The target was a bacterial peptidase M15B domain-containing protein.

Target sequence: MNSARLHHFAQEFGVPDDFFLCRQVLEYEEAEQLVTAATNADGREHRLSPEAAKAWKEMHAAALNSGISLFIVSAFRSVQRQAELIRRKLAAGQSITEVLSVSALPGCSEHHTGNAVDVGTAGYALLETEFEQSPAFAWLTDNAASFGFYLSFPRGNPYGYNFEPWHWCYRKG

Starting binder sequence: MSYEEAKRLLRRYVEEFERLVGRGSALARELRAIVREVMAARDDDLLHAVLLIVRQAISAGPDKAEKYVDEIRRLKERGIR

Modelled complex:
Amino acid sequence: MNSARLHHFAQEFGVPDDFFLCRQVLEYEEAEQLVTAATNADGREHRLSPEAAKAWKEMHAAALNSGISLFIVSAFRSVQRQAELIRRKLAAGQSITEVLSVSALPGCSEHHTGNAVDVGTAGYALLETEFEQSPAFAWLTDNAASFGFYLSFPRGNPYGYNFEPWHWCYRKG
Amino acid sequence: MSYEEAKRLLRRYVEEFERLVGRGSALARELRAIVREVMAARDDDLLHAVLLIVRQAISAGPDKAEKYVDEIRRLKERGIR
Repeated sequence: MNSARLHHFAQEFGVPDDFFLCRQVLEYEEAEQLVTAATNADGREHRLSPEAAKAWKEMHAAALNSGISLFIVSAFRSVQRQAELIRRKLAAGQSITEVLSVSALPGCSEHHTGNAVDVGTAGYALLETEFEQSPAFAWLTDNAASFGFYLSFPRGNPYGYNFEPWHWCYRKG
Repeated sequence: MSYEEAKRLLRRYVEEFERLVGRGSALARELRAIVREVMAARDDDLLHAVLLIVRQAISAGPDKAEKYVDEIRRLKERGIR
């Protein structure tokens, strides 16, 4: 992992020193290869690593066969893009503490690996805890592991993030 | 698709939403105001998330329209996670 990168962004954003003492902070490398996993109705392509893309397509098909609508809201995100998102939130007046409860520092997002998806389903608010109430979340809870996808941020996670029922990450082993 | 193409699609979806809920209705005016702010932000991720939500609102019909406009408002205020 790149500790110099983490130090740089921590200084830029004014991250308190105790942030690192009270939580696990994991660093990731950006995906070496990306392929299109899905193209949404709005024409937006979402890219994942080749293995995660294959697993996503299989899981999506299985969910559909069970009457469950799944779509990708977010997938691969570069370190540079993550930094831009944080800068925008700070410029809008959010505190760094508020931002980091929902956003990873650049280099610390599972989305950098190309293995993470933020999932949506029709009728439920995007990127909100309401997703937990959906039939899609129930289906994912029962089935996602058989496709290699795991819920990364349950309530009480050691990373200091809020509960994210929409965030699932492919883990090969 | 390009950012300019996505903006044009969002304008079309807003027009379709207006036909659904009534041009000049409070919901139509609110959505148009929020979308103006979304386009001014020049944020590709936000624009595409709003596109998805407006499309869902159109598909769900007028009885559900208010909840989708509320969702878009929250997303615009919060930004992309």

All structures and effects described here came from computation, and none was measured in an experiment.

## Mutant 1

E71→P, in the binder's fourth helix, made predicted binding much weaker. The glutamate had rested against target A125 and hydrogen-bonded to the backbone of target L126. Proline kept the packing and added some with target E128, but lost the bond, and binder I80 lost its backbone bond to target K89. Proline may also have strained the helix.

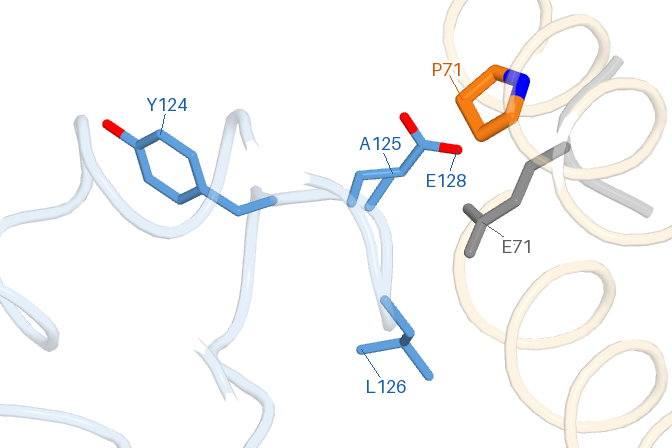
E71→P beside target Y124, A125, L126 and E128, with the old side chain in gray, the new one in orange and target residues in blue. Dashes in these pictures mark polar contacts in a single prediction; the text goes by what most predictions agree on, which may be fewer bonds.

## Mutant 2

With A49→V in helix 3, predicted affinity increased. Alanine had only grazed target L126, whereas valine packed against both V73 and L126 of the target. The larger nonpolar side chain probably filled space over this hydrophobic patch. This mutant became the working design.

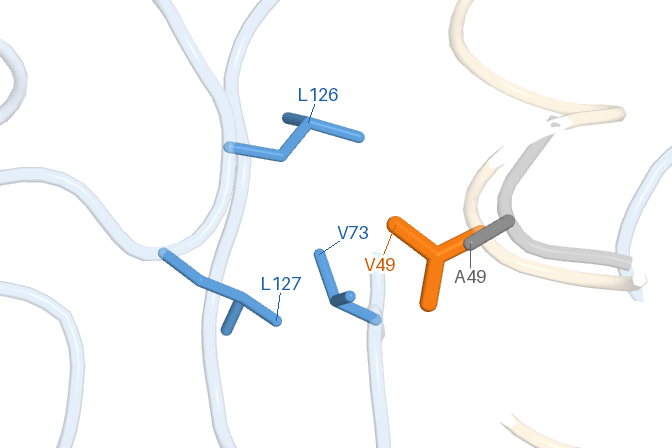
A49→V with target V73, L126 and L127.

## Mutant 3

Computed binding went down sharply for R42→Q/L52→F/Q56→R/E71→D. Binder F52 added packing with target F71, and binder R56 bonded to the target backbone at Y124 instead of G123. However, the shorter D71 lost the bond to target L126, and Q42, in a binder loop, lost a backbone bond to target R88. These losses may have outweighed the new contacts, and the swaps were dropped.

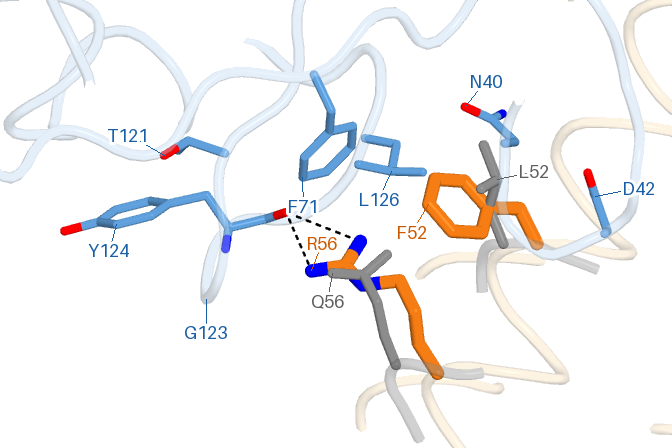
L52→F/Q56→R near target N40, D42, F71, G123, Y124 and L126.

## Mutant 4

L9→Q/R42→F/D45→S/R74→Y was predicted to be very harmful and was not kept. Serine removed the salt bridges from binder D45 to target R44 and R81, while tyrosine replaced the bridge from binder R74 to target E128 with packing alone. Binder Q9 also lost hold of target D42. The missing charge pairs on helices 3 and 4 were a plausible cause.

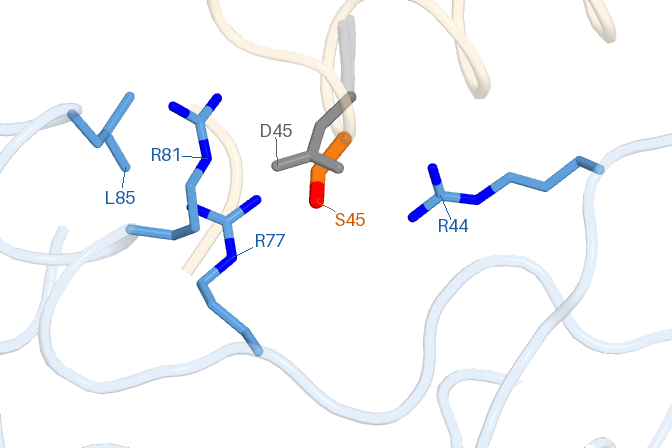
D45→S beside target R44, R77, R81 and L85.

## Mutant 5

The predicted effect of R8→A/L9→R/L51→M/R55→I was positive. In helix 1, binder R9 kept leucine's packing on target D42 and added a hydrogen bond to its backbone. In helix 3, M51 settled against target D42, which leucine had only brushed, and I55 covered target A41 and D42, where arginine had covered just A41. Position 8 made no lasting contact before or after. A closer fit around this target loop probably explained the gain, though no swap was isolated. All four joined V49 in the working design.

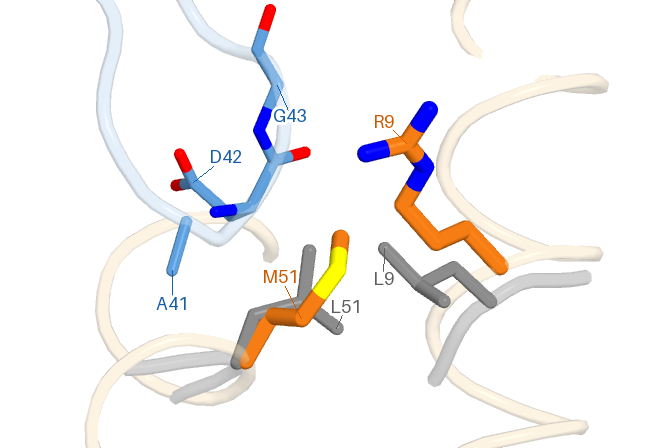
L9→R/L51→M with target A41, D42 and G43.

## Mutant 6

Predicted affinity decreased with M1→H/D43→L/Y68→R/R78→E, so the working design stood. Binder R78 had formed a salt bridge with target E128 and hydrogen bonds to the target backbone at L126 and L127, and glutamate kept none of them. Binder L43 lay against target R88 but could not replace aspartate's bridges to target R81 and R88. H1 and R68 of the binder made only glancing contacts, leaving the lost charge pairing as the likelier explanation.

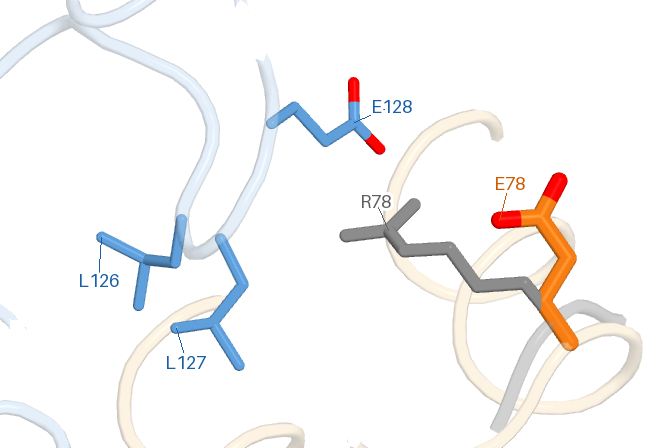
R78→E beside target L126, L127 and E128.

## Mutant 7

R9→N/D44→A/I55→H/R74→Y gave far weaker predicted binding and was discarded. The binder's hold on target D42 loosened, as N9 lost the backbone bond and H55 packed only on target A41. Binder A44 and Y74 also gave up the salt bridges to target R44 and E128, respectively. The damage may therefore have been spread across the interface.

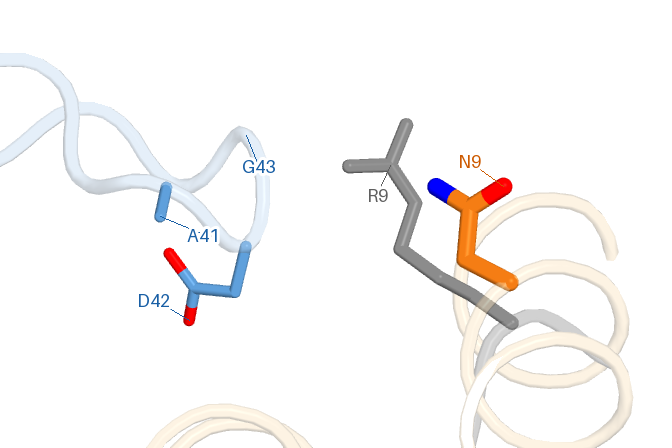
R9→N near target A41, D42 and G43.

## Mutant 8

For R9→Y/D44→Y/D45→Y/M51→H, computed binding went down. Binder Y9 and H51 still packed on target D42, and Y9 bonded to the backbone of target A41. At the start of helix 3, however, the aspartates' salt bridges to target R44 and R81 gave way to packing by Y45 and slight contact by Y44. Neutral rings seemed to suit these arginines less well than acids did. None of the swaps was kept.

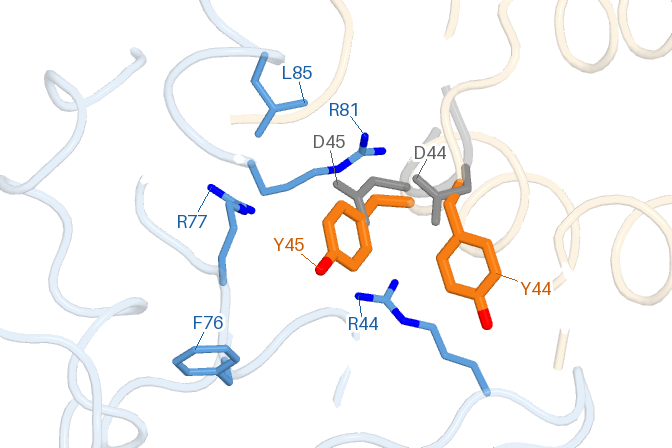
D44→Y/D45→Y with target R44, F76, R77, R81 and L85.

## Mutant 9

D43→V/R74→Q/R78→Q/R81→K had a strongly negative predicted effect and was set aside. The neutral glutamines lost helix 4's salt bridges to target E128, and valine lost those to target R81 and R88. At the binder's C terminus, K81 still packed on target W166 but lacked arginine's contacts with target R77, Q82 and E164. Lost charge pairing was again a likely contributor.

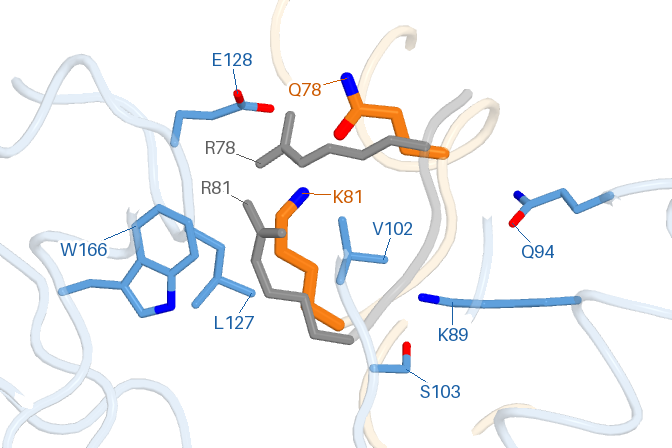
R78→Q/R81→K near target K89, Q94, L127, E128 and W166.

## Mutant 10

With D44→N/M51→R/R78→H/I80→R, predicted affinity decreased greatly. Binder R51 gained a salt bridge to target D42, but N44 lost the one to target R44, and H78 made no stable contact at all. Binder R80 traded isoleucine's packing on target L85 for contacts with target S74 and L127, bringing its positive charge close to target R77. Repulsion there may have added to the losses. The working design was unchanged.

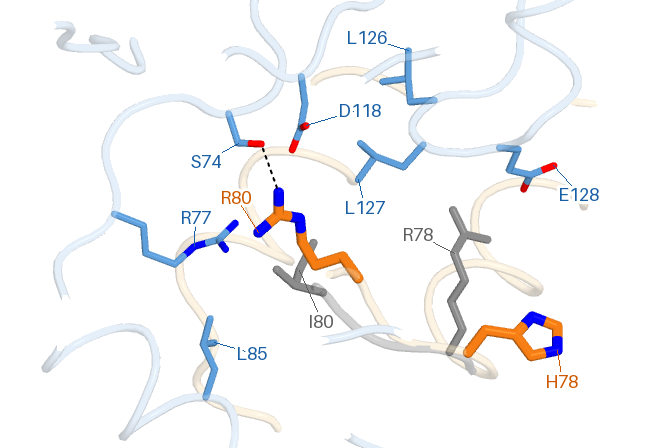
R78→H/I80→R among target S74, R77, L85, L126, L127 and E128.

## Mutant 11

D43→S/D44→S/E71→A/R74→Q was predicted to be highly harmful and went no further. Binder S44 still hydrogen-bonded to target R44, but the salt bridges from binder positions 43, 44 and 74 disappeared. Alanine at 71 could not bond to the backbone of target L126, and binder R78 lost its bond there too. Small or neutral side chains appeared to be poor substitutes for this set of charges.

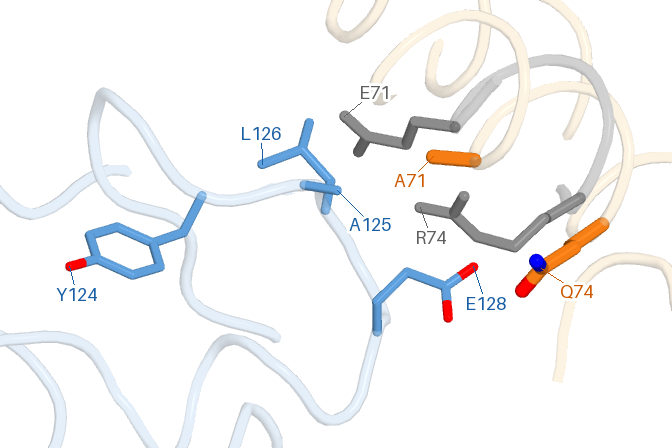
E71→A/R74→Q beside target Y124, A125, L126 and E128.

## Mutant 12

R9→E/D45→E/L52→H/Q56→M left computed binding about the same. Binder E9 lost contact with target D42, and binder D44 lost its bridge to target R44. E45, still acidic, bridged to target R77 and R81 and hydrogen-bonded to target S74. Binder H52 shifted from target L126 to F71, while M56 exchanged a bond to target G123 for packing on target F71 and L126. Gains and losses may have cancelled, and the swaps were not adopted.

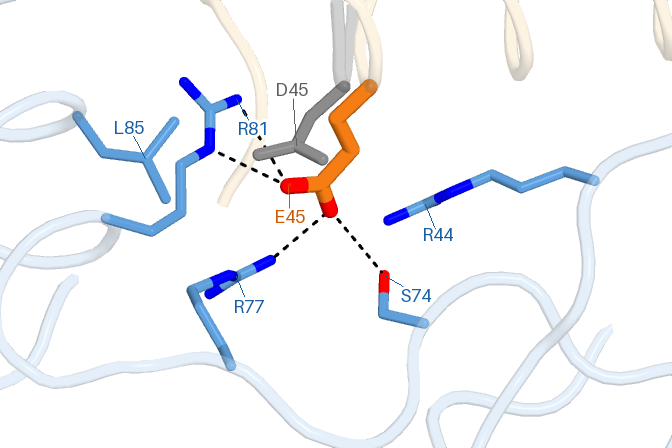
D45→E with target R44, S74, R77, R81 and L85.

## Mutant 13

Predicted binding was weaker for R9→L/E15→R/V49→A/Q56→N, which was dropped. Returning binder positions 9 and 49 to their starting residues removed the bond to target D42 and the packing on target V73 and L126. The shorter N56 lost the bond to target G123, while position 15 stayed off the interface. The result fitted the earlier benefit of valine at 49, although the other swaps may have contributed.

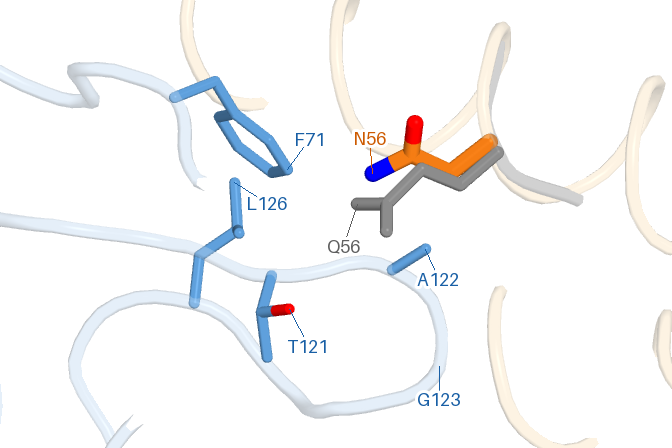
Q56→N near target F71, T121, A122, G123 and L126.

## Mutant 14

The predicted effect of R9→Q/M51→N/R74→Y/R81→Y was negative. Binder Q9 and N51 preserved the contacts with target D42, and the binder's terminal Y81 nestled against target S74, R77, L85 and L127. Against this, binder Y74 had no salt bridge to target E128, V49 left target V73, and Q56 lost its bond to target G123. The new terminal contacts apparently did not compensate, and the working design was retained.

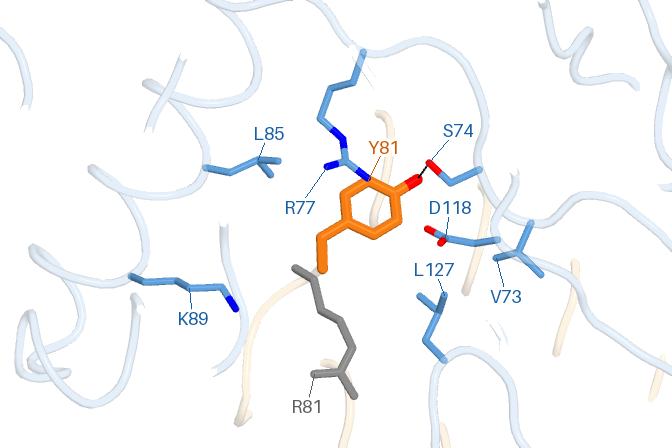
Binder R81→Y among target S74, R77, L85, K89 and L127.

## Mutant 15

E71→P, now made on a working design carrying the swaps of mutants 2 and 5, decreased predicted affinity and was not kept. Proline again packed on target A125 without bonding to target L126. Binder R78 also lost its bond to that backbone, and Q56 moved its bond from target G123 to T121. As before, the missing bond and strain in the helix were both possible causes.

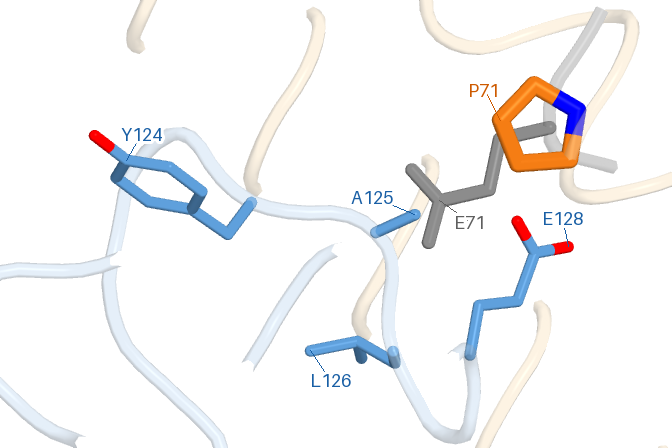
E71→P with target Y124, A125, L126 and E128.

## Mutant 16

Computed binding went down with E71→D alone. Aspartate kept the charge and the packing on target A125, but it lost the bond to the backbone of target L126 and sat near the like charge of target E130. Binder Q56 and R78 also lost their bonds to target G123 and L126, respectively. This suggested that charge was not enough without glutamate's reach, and E71 was retained.

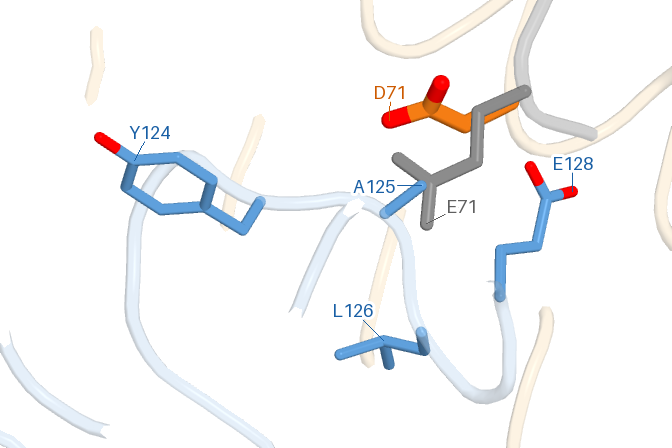
E71→D beside target Y124, A125, L126 and E128.

## The final design

The best design overall was mutant 5, which carried R8→A/L9→R/A49→V/L51→M/R55→I relative to the start. Its predicted binding was much stronger than the starting binder's, and its interface was modelled with confidence.

Final sequence: MSYEEAKARLRRYVEEFERLVGRGSALARELRAIVREVMAARDDDLLHVVMLIVIQAISAGPDKAEKYVDEIRRLKERGIR

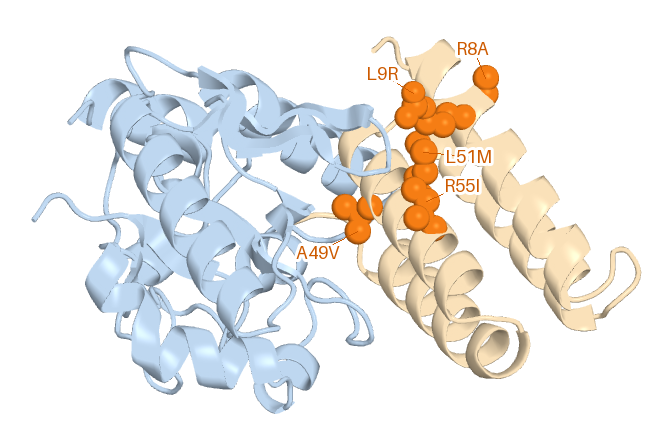
The whole final complex, with the target in pale blue, the binder in pale orange and side chains that differ from the start as orange spheres.

## What the target wanted from a binder

The predictions favored nonpolar packing from helix 3, flanked by matched charges. Valine suited binder position 49 better than alanine, joining L52 and I53 against target L126. The target loop at A41 and D42 was best served by binder R9, M51 and I55 as a group, alongside H48.

Among the charges, the predictions favored acids at binder positions 43 to 45, facing target R44, R81 and R88, and arginines at 74 and 78, facing target E128. These preferences were inferred from combined swaps. The case for glutamate at 71, bonded to the backbone of target L126, was more direct, since proline and aspartate were each predicted to be harmful alone. Binder positions 9, 45, 52 and 56 tolerated a joint change that kept 45 acidic.

The changes to avoid were shortening binder E71 or replacing it with proline, shrinking V49, neutralizing or reversing the paired charges, and possibly placing a positive side chain next to target R77.